# Shaping a minibinder against a dioxygenase LigA domain

The target is a bacterial protein containing the LigA subunit domain of the extradiol ring-cleavage dioxygenase LigAB; the sequence here may cover just one domain. Its binding site is mostly helical and rich in leucine and methionine, with a few polar residues among them.

Target sequence: MSSYALEKAMWTVGTSPEEAQKFRQSPVTYAEQFNLDADEKVSLATLAVGDMARRGASTLLLLMGFMAVHGPGGMGEYLQRMNKK

Starting minibinder, 83 residues: SEDVVRLFKRIKDEIIGKFPKDVDKIKNIIKEGKKKGLSSKEILKELADFFADENPEIDGFFEFMESKMSDEDKELFLDILLQ

Predicted structure:
């Protein structure tokens, strides 16, 4: 199972404040530009980092993207979602 | 916290697995920075500067840590990378 497109999306928002803002404005629309299936699009749009990790996405990239979108102080929310089943 | 430690250990394991040739250099930069009395922020900046042309993913992550994480989390992460 390939998680490449999820990782590309998270790296993109994690390294570009402009892309992170586009994500925040319309997460569902933003997800459409990546080669994702329907379940992956939902996972990305909702920042379900636990689900994305279970699909094989790099923890490093998930943290970068999540914190870029959520902003400072998002570590607790990130960890909560990572521990969610 | 335990959750933060577990997160940083997982990231360390990913770095070791994906970039094994860079691990010794990363550790040496951290060791030398601590020996010189550099702050965790300064050490992360040196890591980012070194990898800027070498490895964009490592560079991007060290820049992220330097710019977005608390000083406590920076120090914890660097300590975990050394272990």
């Amino acid at each position: 199972m390939s998680s490449y497109a999820l990782e590309k999306a998270m790296w993109t928002v994690g390294t570009s404040p402009e892309e992170a803002q586009k994500f925040r404005q319309s997460p569902v629309t933003y997800a459409e530009q990546f080669n994702l299936d329907a379940d992956e699009k939902v996972s990305l749009a909702t920042l379900a980092v636990g689900d994305m990790a279970r699909r094989g996405a790099s923890t490093l990239l998930l943290l970068m993207g999540f914190m870029a979108v959520h902003g400072p102080g998002g570590m607790g929310e990130y960890l909560q979602r990572m521990n969610k089943k | 916290s335990e959750d933060v430690v577990r997160l940083f250990k997982r990231i360390k394991d990913e770095i070791i697995g994906k970039f094994p040739k860079d691990v010794d250099k990363i550790k040496n930069i951290i060791k030398e920075g601590k020996k010189k009395g550099l702050s965790s922020k300064e050490i992360l900046k040196e890591l980012a500067d070194f990898f800027a042309d070498e490895n964009p993913e490592i560079d991007g992550f060290f820049e992220f840590m330097e710019s977005k994480m608390s000083d406590e989390d920076k120090e914890l992460f660097l300590d975990i990378l050394l272990q």

The structures and the direction of every binding change come from computation, and none has been checked by measurement. Each trial swaps residues in the best binder so far, the parent, and is compared with it.

## Trial 1: F64->V

F64->V is predicted to improve binding greatly, and the variant becomes the parent. On binder helix 4, the phenylalanine lies against target L63, M64 and M67, while valine keeps only M64 of these. Its neighbours make up the difference: binder F61 now reaches target L63, and binder K68 and M69 meet target M67. The smaller side chain probably lets this stretch settle closer.

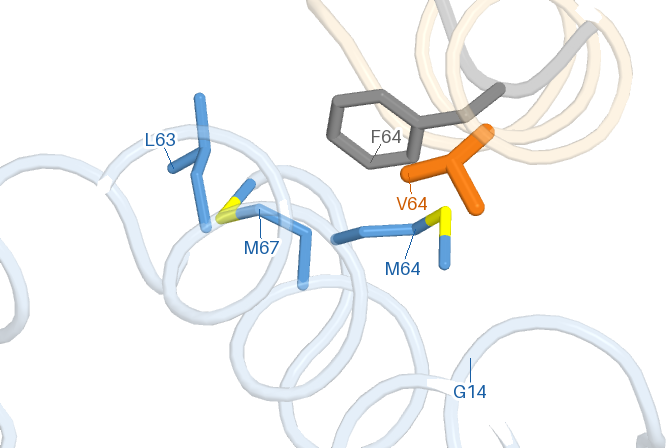
F64->V, with the old side chain in gray, the new one in orange, and target G14, L63, M64 and M67 in blue. Each close-up shows one of several predicted models, with close polar atoms joined by dashes; only those that persist from model to model count as bonds in the text.

## Trial 2: G60->M/F61->L

With G60->M/F61->L, computed binding goes down sharply. In the parent's helix 4, G60 grazes target T15 and M64, and F61 rests on target L60, L63 and M64. The variant cannot be placed reliably. Methionine may crowd the interface, or leucine may cover less than the ring does.

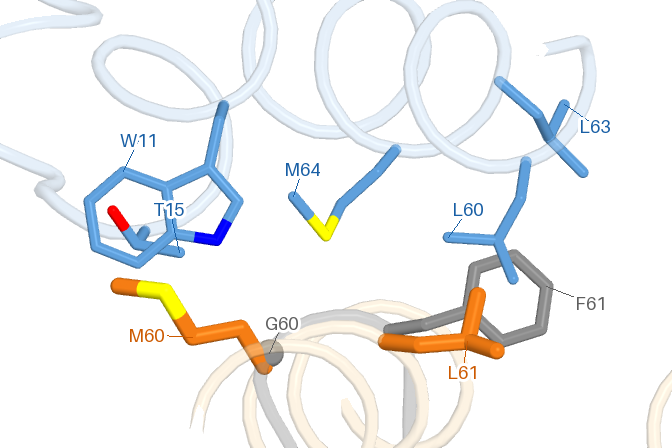
G60->M/F61->L laid onto the parent's pose, beside target W11, T15, L60, L63 and M64.

## Trial 3: I11->W

The I11->W variant is expected to be a much weaker binder. Isoleucine on helix 1 fits against target T59, L60 and L63, and with tryptophan no convincing complex emerges. The indole is presumably the wrong size and shape for this spot.

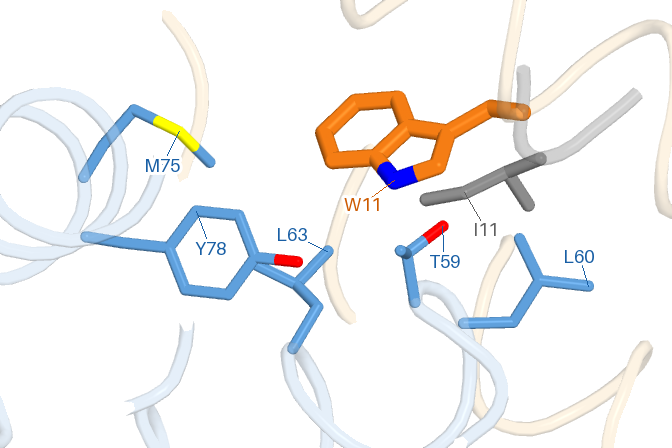
I11->W with target T59, L60, L63, M75 and Y78.

## Trial 4: D3->S/I11->G

D3->S/I11->G is predicted to diminish binding severely. Both swaps shorten helix 1 side chains: D3 touches target L79, and I11 meets target T59, L60 and L63. The variant's placement is uncertain. Glycine removes hydrophobic surface and tends to loosen helices, making it the likelier cause, though it is not tested alone.

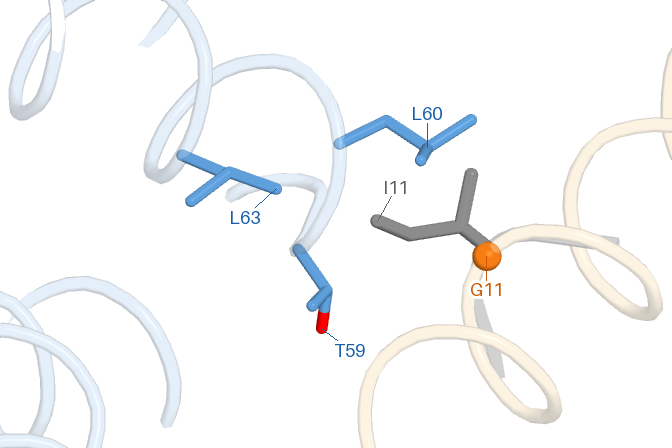
I11->G with target T59, L60 and L63.

## Trial 5: K68->D/D73->L

K68->D/D73->L is expected to hurt badly. K68 on binder helix 4 leans on target M67 and A68, while D73 on helix 5 only brushes target M75. Aspartate lacks lysine's long aliphatic stem, and both swaps alter charge, but without a dependable pose the cause stays open.

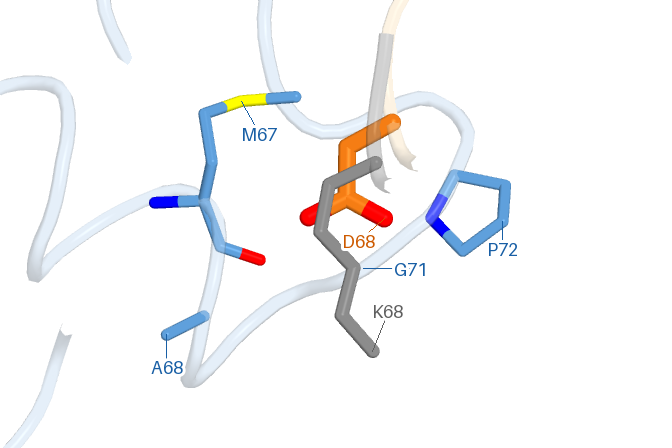
K68->D with target M67, A68, G71 and P72.

## Trial 6: F61->I

F61->I is predicted to impair binding heavily. The parent's ring spans target L60, L63 and M64, whereas the isoleucine variant finds no clear binding mode. Hydrophobicity alone seems insufficient here; the ring's reach and flat face probably matter.

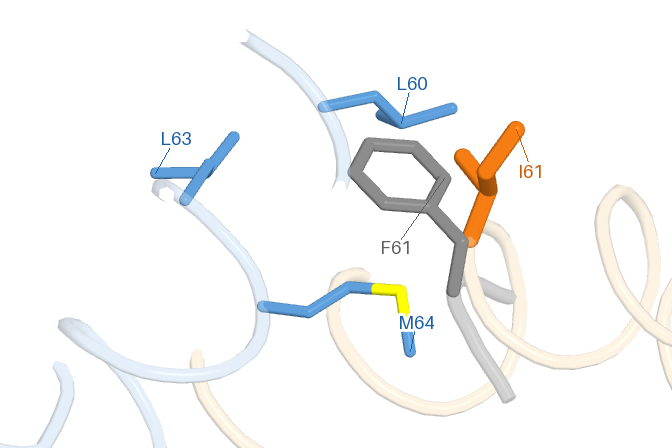
F61->I with target L60, L63 and M64.

## Trial 7: L7->A/I15->D

Computed binding drops steeply with L7->A/I15->D. On helix 1, L7 nestles among target L63, M75, Y78 and L79, and I15 covers target L60. The variant sits differently, with alanine making no lasting contact and aspartate skimming target Y4 and K8. Trimming one hydrophobic contact and putting a charge at another plausibly undoes the original fit.

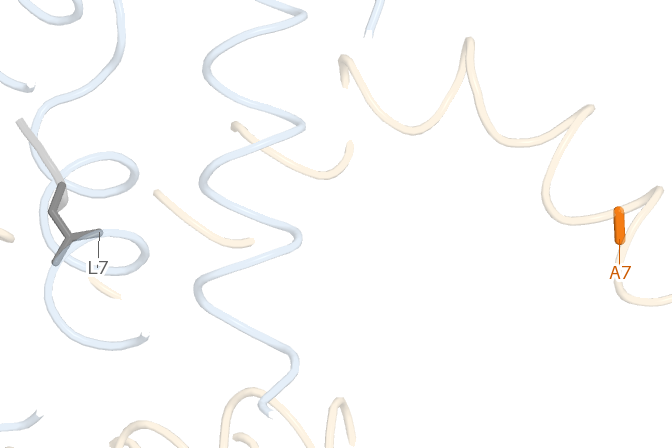
L7->A with the parent laid onto the new pose and no target residue close enough to draw.

## Trial 8: D3->E/V4->E

D3->E/V4->E is expected to give a weaker binder. Near the start of helix 1, position 3 keeps its contact with target L79. Binder V4 only grazes target M75 and L79, while E4 presses against M75. Placing a carboxylate on that nonpolar side chain may cost more than the contact returns.

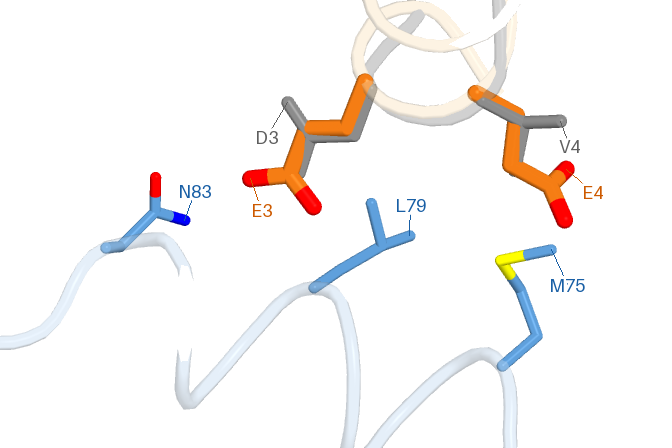
D3->E/V4->E with target M75, L79 and N83.

## Trial 9: I15->Y/M69->N

I15->Y/M69->N is predicted to impair binding greatly. In the parent, I15 touches target L60, and the loop residue M69 bridges target M67 and M75. The variant has no trustworthy pose. Tyrosine may be too bulky, asparagine too short and polar to lie between two methionines, or both.

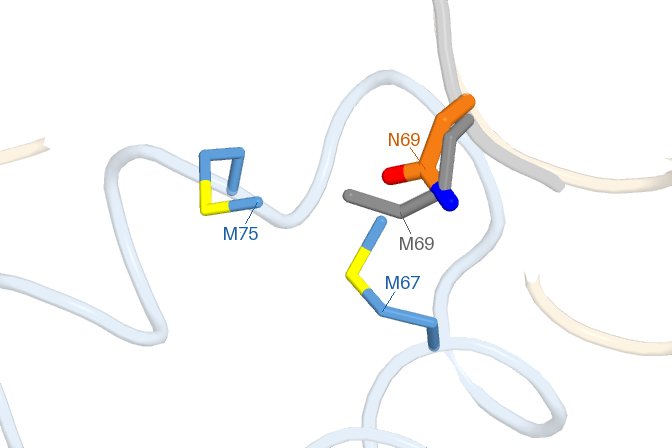
M69->N laid onto the parent's pose, beside target M67 and M75.

## Trial 10: D3->E/N55->D

Computed binding goes up with D3->E/N55->D, and both swaps carry forward. The longer E3 keeps target L79 and adds a hydrogen bond to target N83, while loop position 55 makes no persistent contact before or after. Elsewhere, binder V4 settles on target M75 and the binder's P56 backbone hydrogen-bonds to target W11, although binder E14 loses its packing against target S58 and T59 and a hydrogen bond to T59.

Neither swap can take sole credit, but the result points to V4->E as the liability in trial 8.

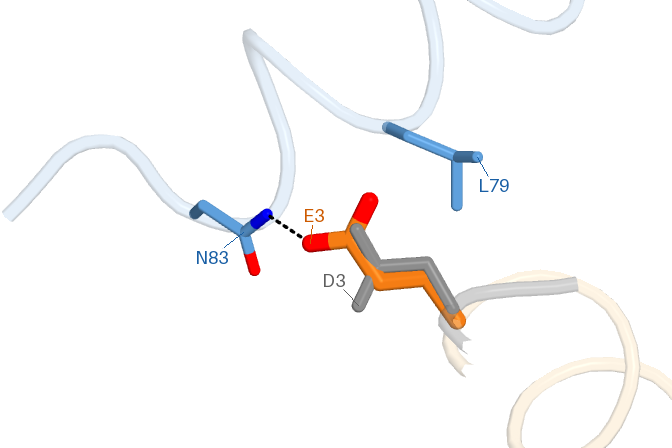
D3->E with target L79 and N83.

## Trial 11: L7->F/V64->P

L7->F/V64->P is expected to make a far weaker binder. The parent's L7 contacts target L63, M75 and Y78, and its V64 contacts target M64. No reliable complex emerges for the variant. Proline could distort helix 4, and phenylalanine could overfill the leucine's space.

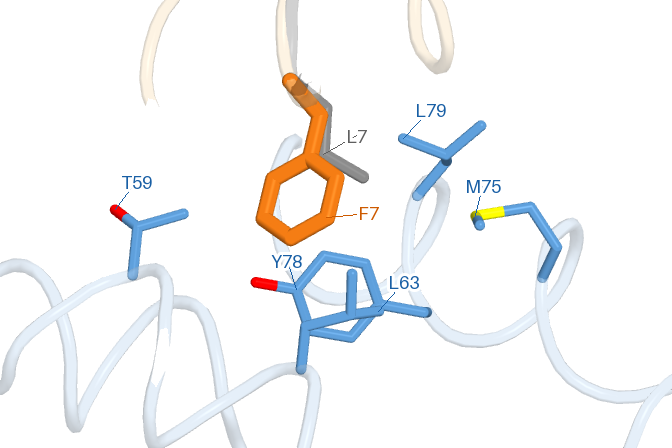
L7->F laid onto the parent's pose, beside target T59, L63, M75, Y78 and L79.

## Trial 12: E14->D

E14->D is predicted to diminish binding sharply. From helix 1, glutamate hydrogen-bonds to target S58 and the backbone of target T59; aspartate holds neither. Binder R10, I11 and P56 also lose their contacts with target T59, L63 and W11, respectively. The charge is unchanged, so the missing methylene probably leaves the carboxylate short of its partners.

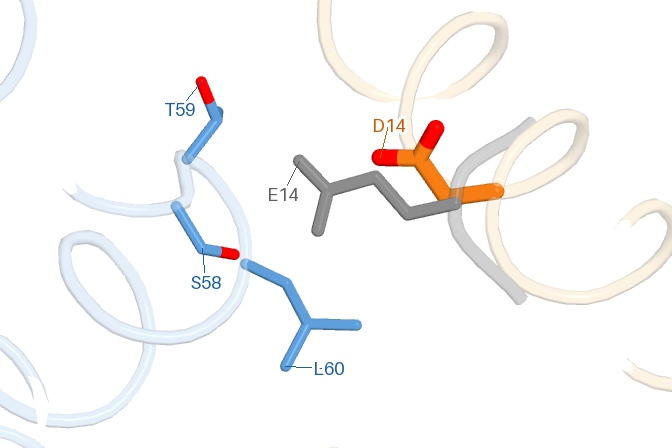
E14->D with target S58, T59 and L60.

## Trial 13: L7->V/K68->N

L7->V/K68->N is expected to hurt. Valine keeps target Y78 but gives up L63 and M75, and binder V4 also leaves M75. Asparagine retains target M67 and adds G71, while binder E14 regains packing with target S58. The thinner packing around position 7 looks the likelier cause.

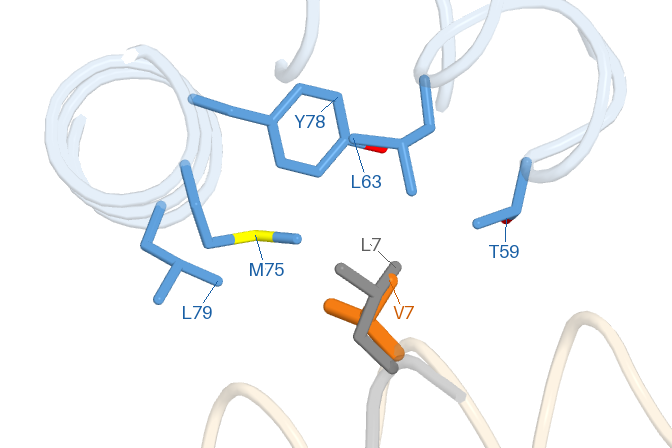
L7->V with target T59, L63, M75, Y78 and L79.

## Trial 14: E75->K

E75->K leaves computed binding about the same, so the parent stays. Neither side chain engages the target consistently, which may explain why reversing the charge is tolerated. Binder V4 loses its contact with target M75 at no evident cost.

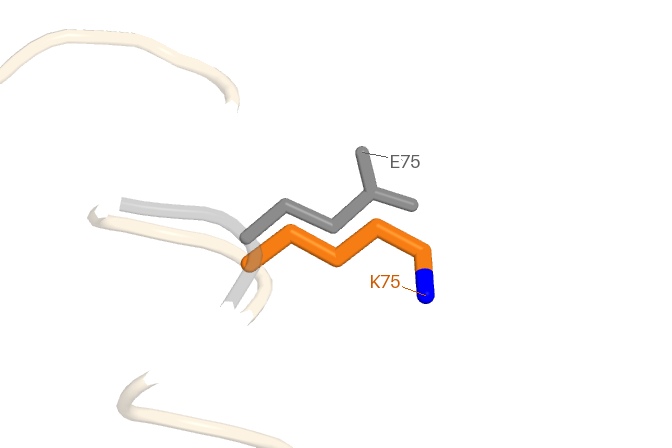
E75->K, with no target residue close enough to draw.

## Trial 15: F61->L/K68->P

With F61->L/K68->P, computed binding falls a long way. The swaps replace the ring lying on target L60, L63 and M64 and the lysine lying on target M67, and the variant cannot be positioned with confidence. A second loss involving F61->L fits a need for the ring, though proline could itself disrupt helix 4.

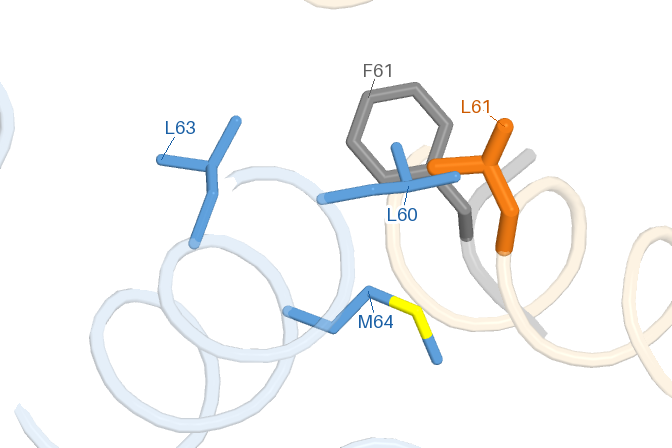
F61->L with target L60, L63 and M64.

## Trial 16: E54->K/K68->N

E54->K/K68->N is predicted to boost binding, and both swaps are kept. Loop position 54 has no stable target contact in either form, and asparagine touches target M67 as lysine does. Binder V64, however, gains target M67 and A68. Helix 4 may sit more snugly, but the contacts do not reveal which swap is responsible.

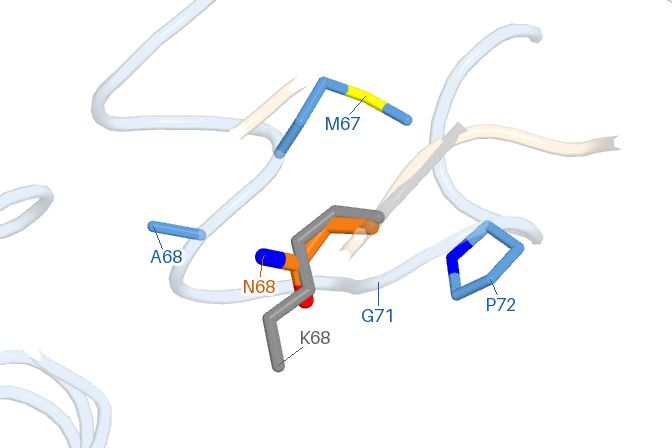
K68->N with target M67, A68, G71 and P72.

## The final design

The best design comes from trial 16 and carries D3->E/E54->K/N55->D/F64->V/K68->N. It is expected to be a much stronger binder than the starting design, and its interface is modelled with confidence.

Final sequence: SEEVVRLFKRIKDEIIGKFPKDVDKIKNIIKEGKKKGLSSKEILKELADFFADKDPEIDGFFEVMESNMSDEDKELFLDILLQ

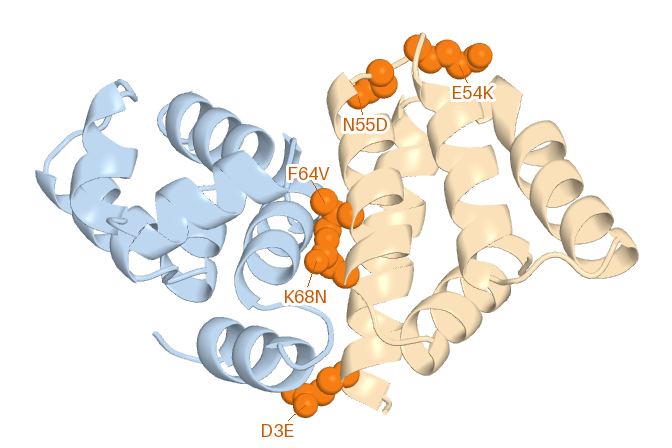
The final complex, with the target in pale blue, the binder in pale orange and the side chains that differ from the start as orange spheres.

## What this target wants

The predictions favor a closely fitted hydrophobic face on binder helices 1 and 4. Its core is leucine at 7 against target L63, M75 and Y78, isoleucine at 11 against target T59, L60 and L63, and phenylalanine at 61 across target L60, L63 and M64. At binder position 64, compact valine is strongly preferred to phenylalanine. Binder I15 and M69 extend this face and seem worth keeping nonpolar, though each is changed only in paired swaps.

The favored polar contacts depend on reach. Binder position 14 wants glutamate for target S58 and the T59 backbone. Glutamate at 3, which can reach target N83, and asparagine at 68, beside target M67, both appear in predicted gains, but only alongside a loop swap.

The predictions argue against shortening binder E14, replacing the F61 ring with an aliphatic side chain, or putting tryptophan at 11. Less directly, paired swaps also warn against resizing binder L7, stripping I11 to glycine, placing acids at 4 or 15, and introducing proline into helix 4.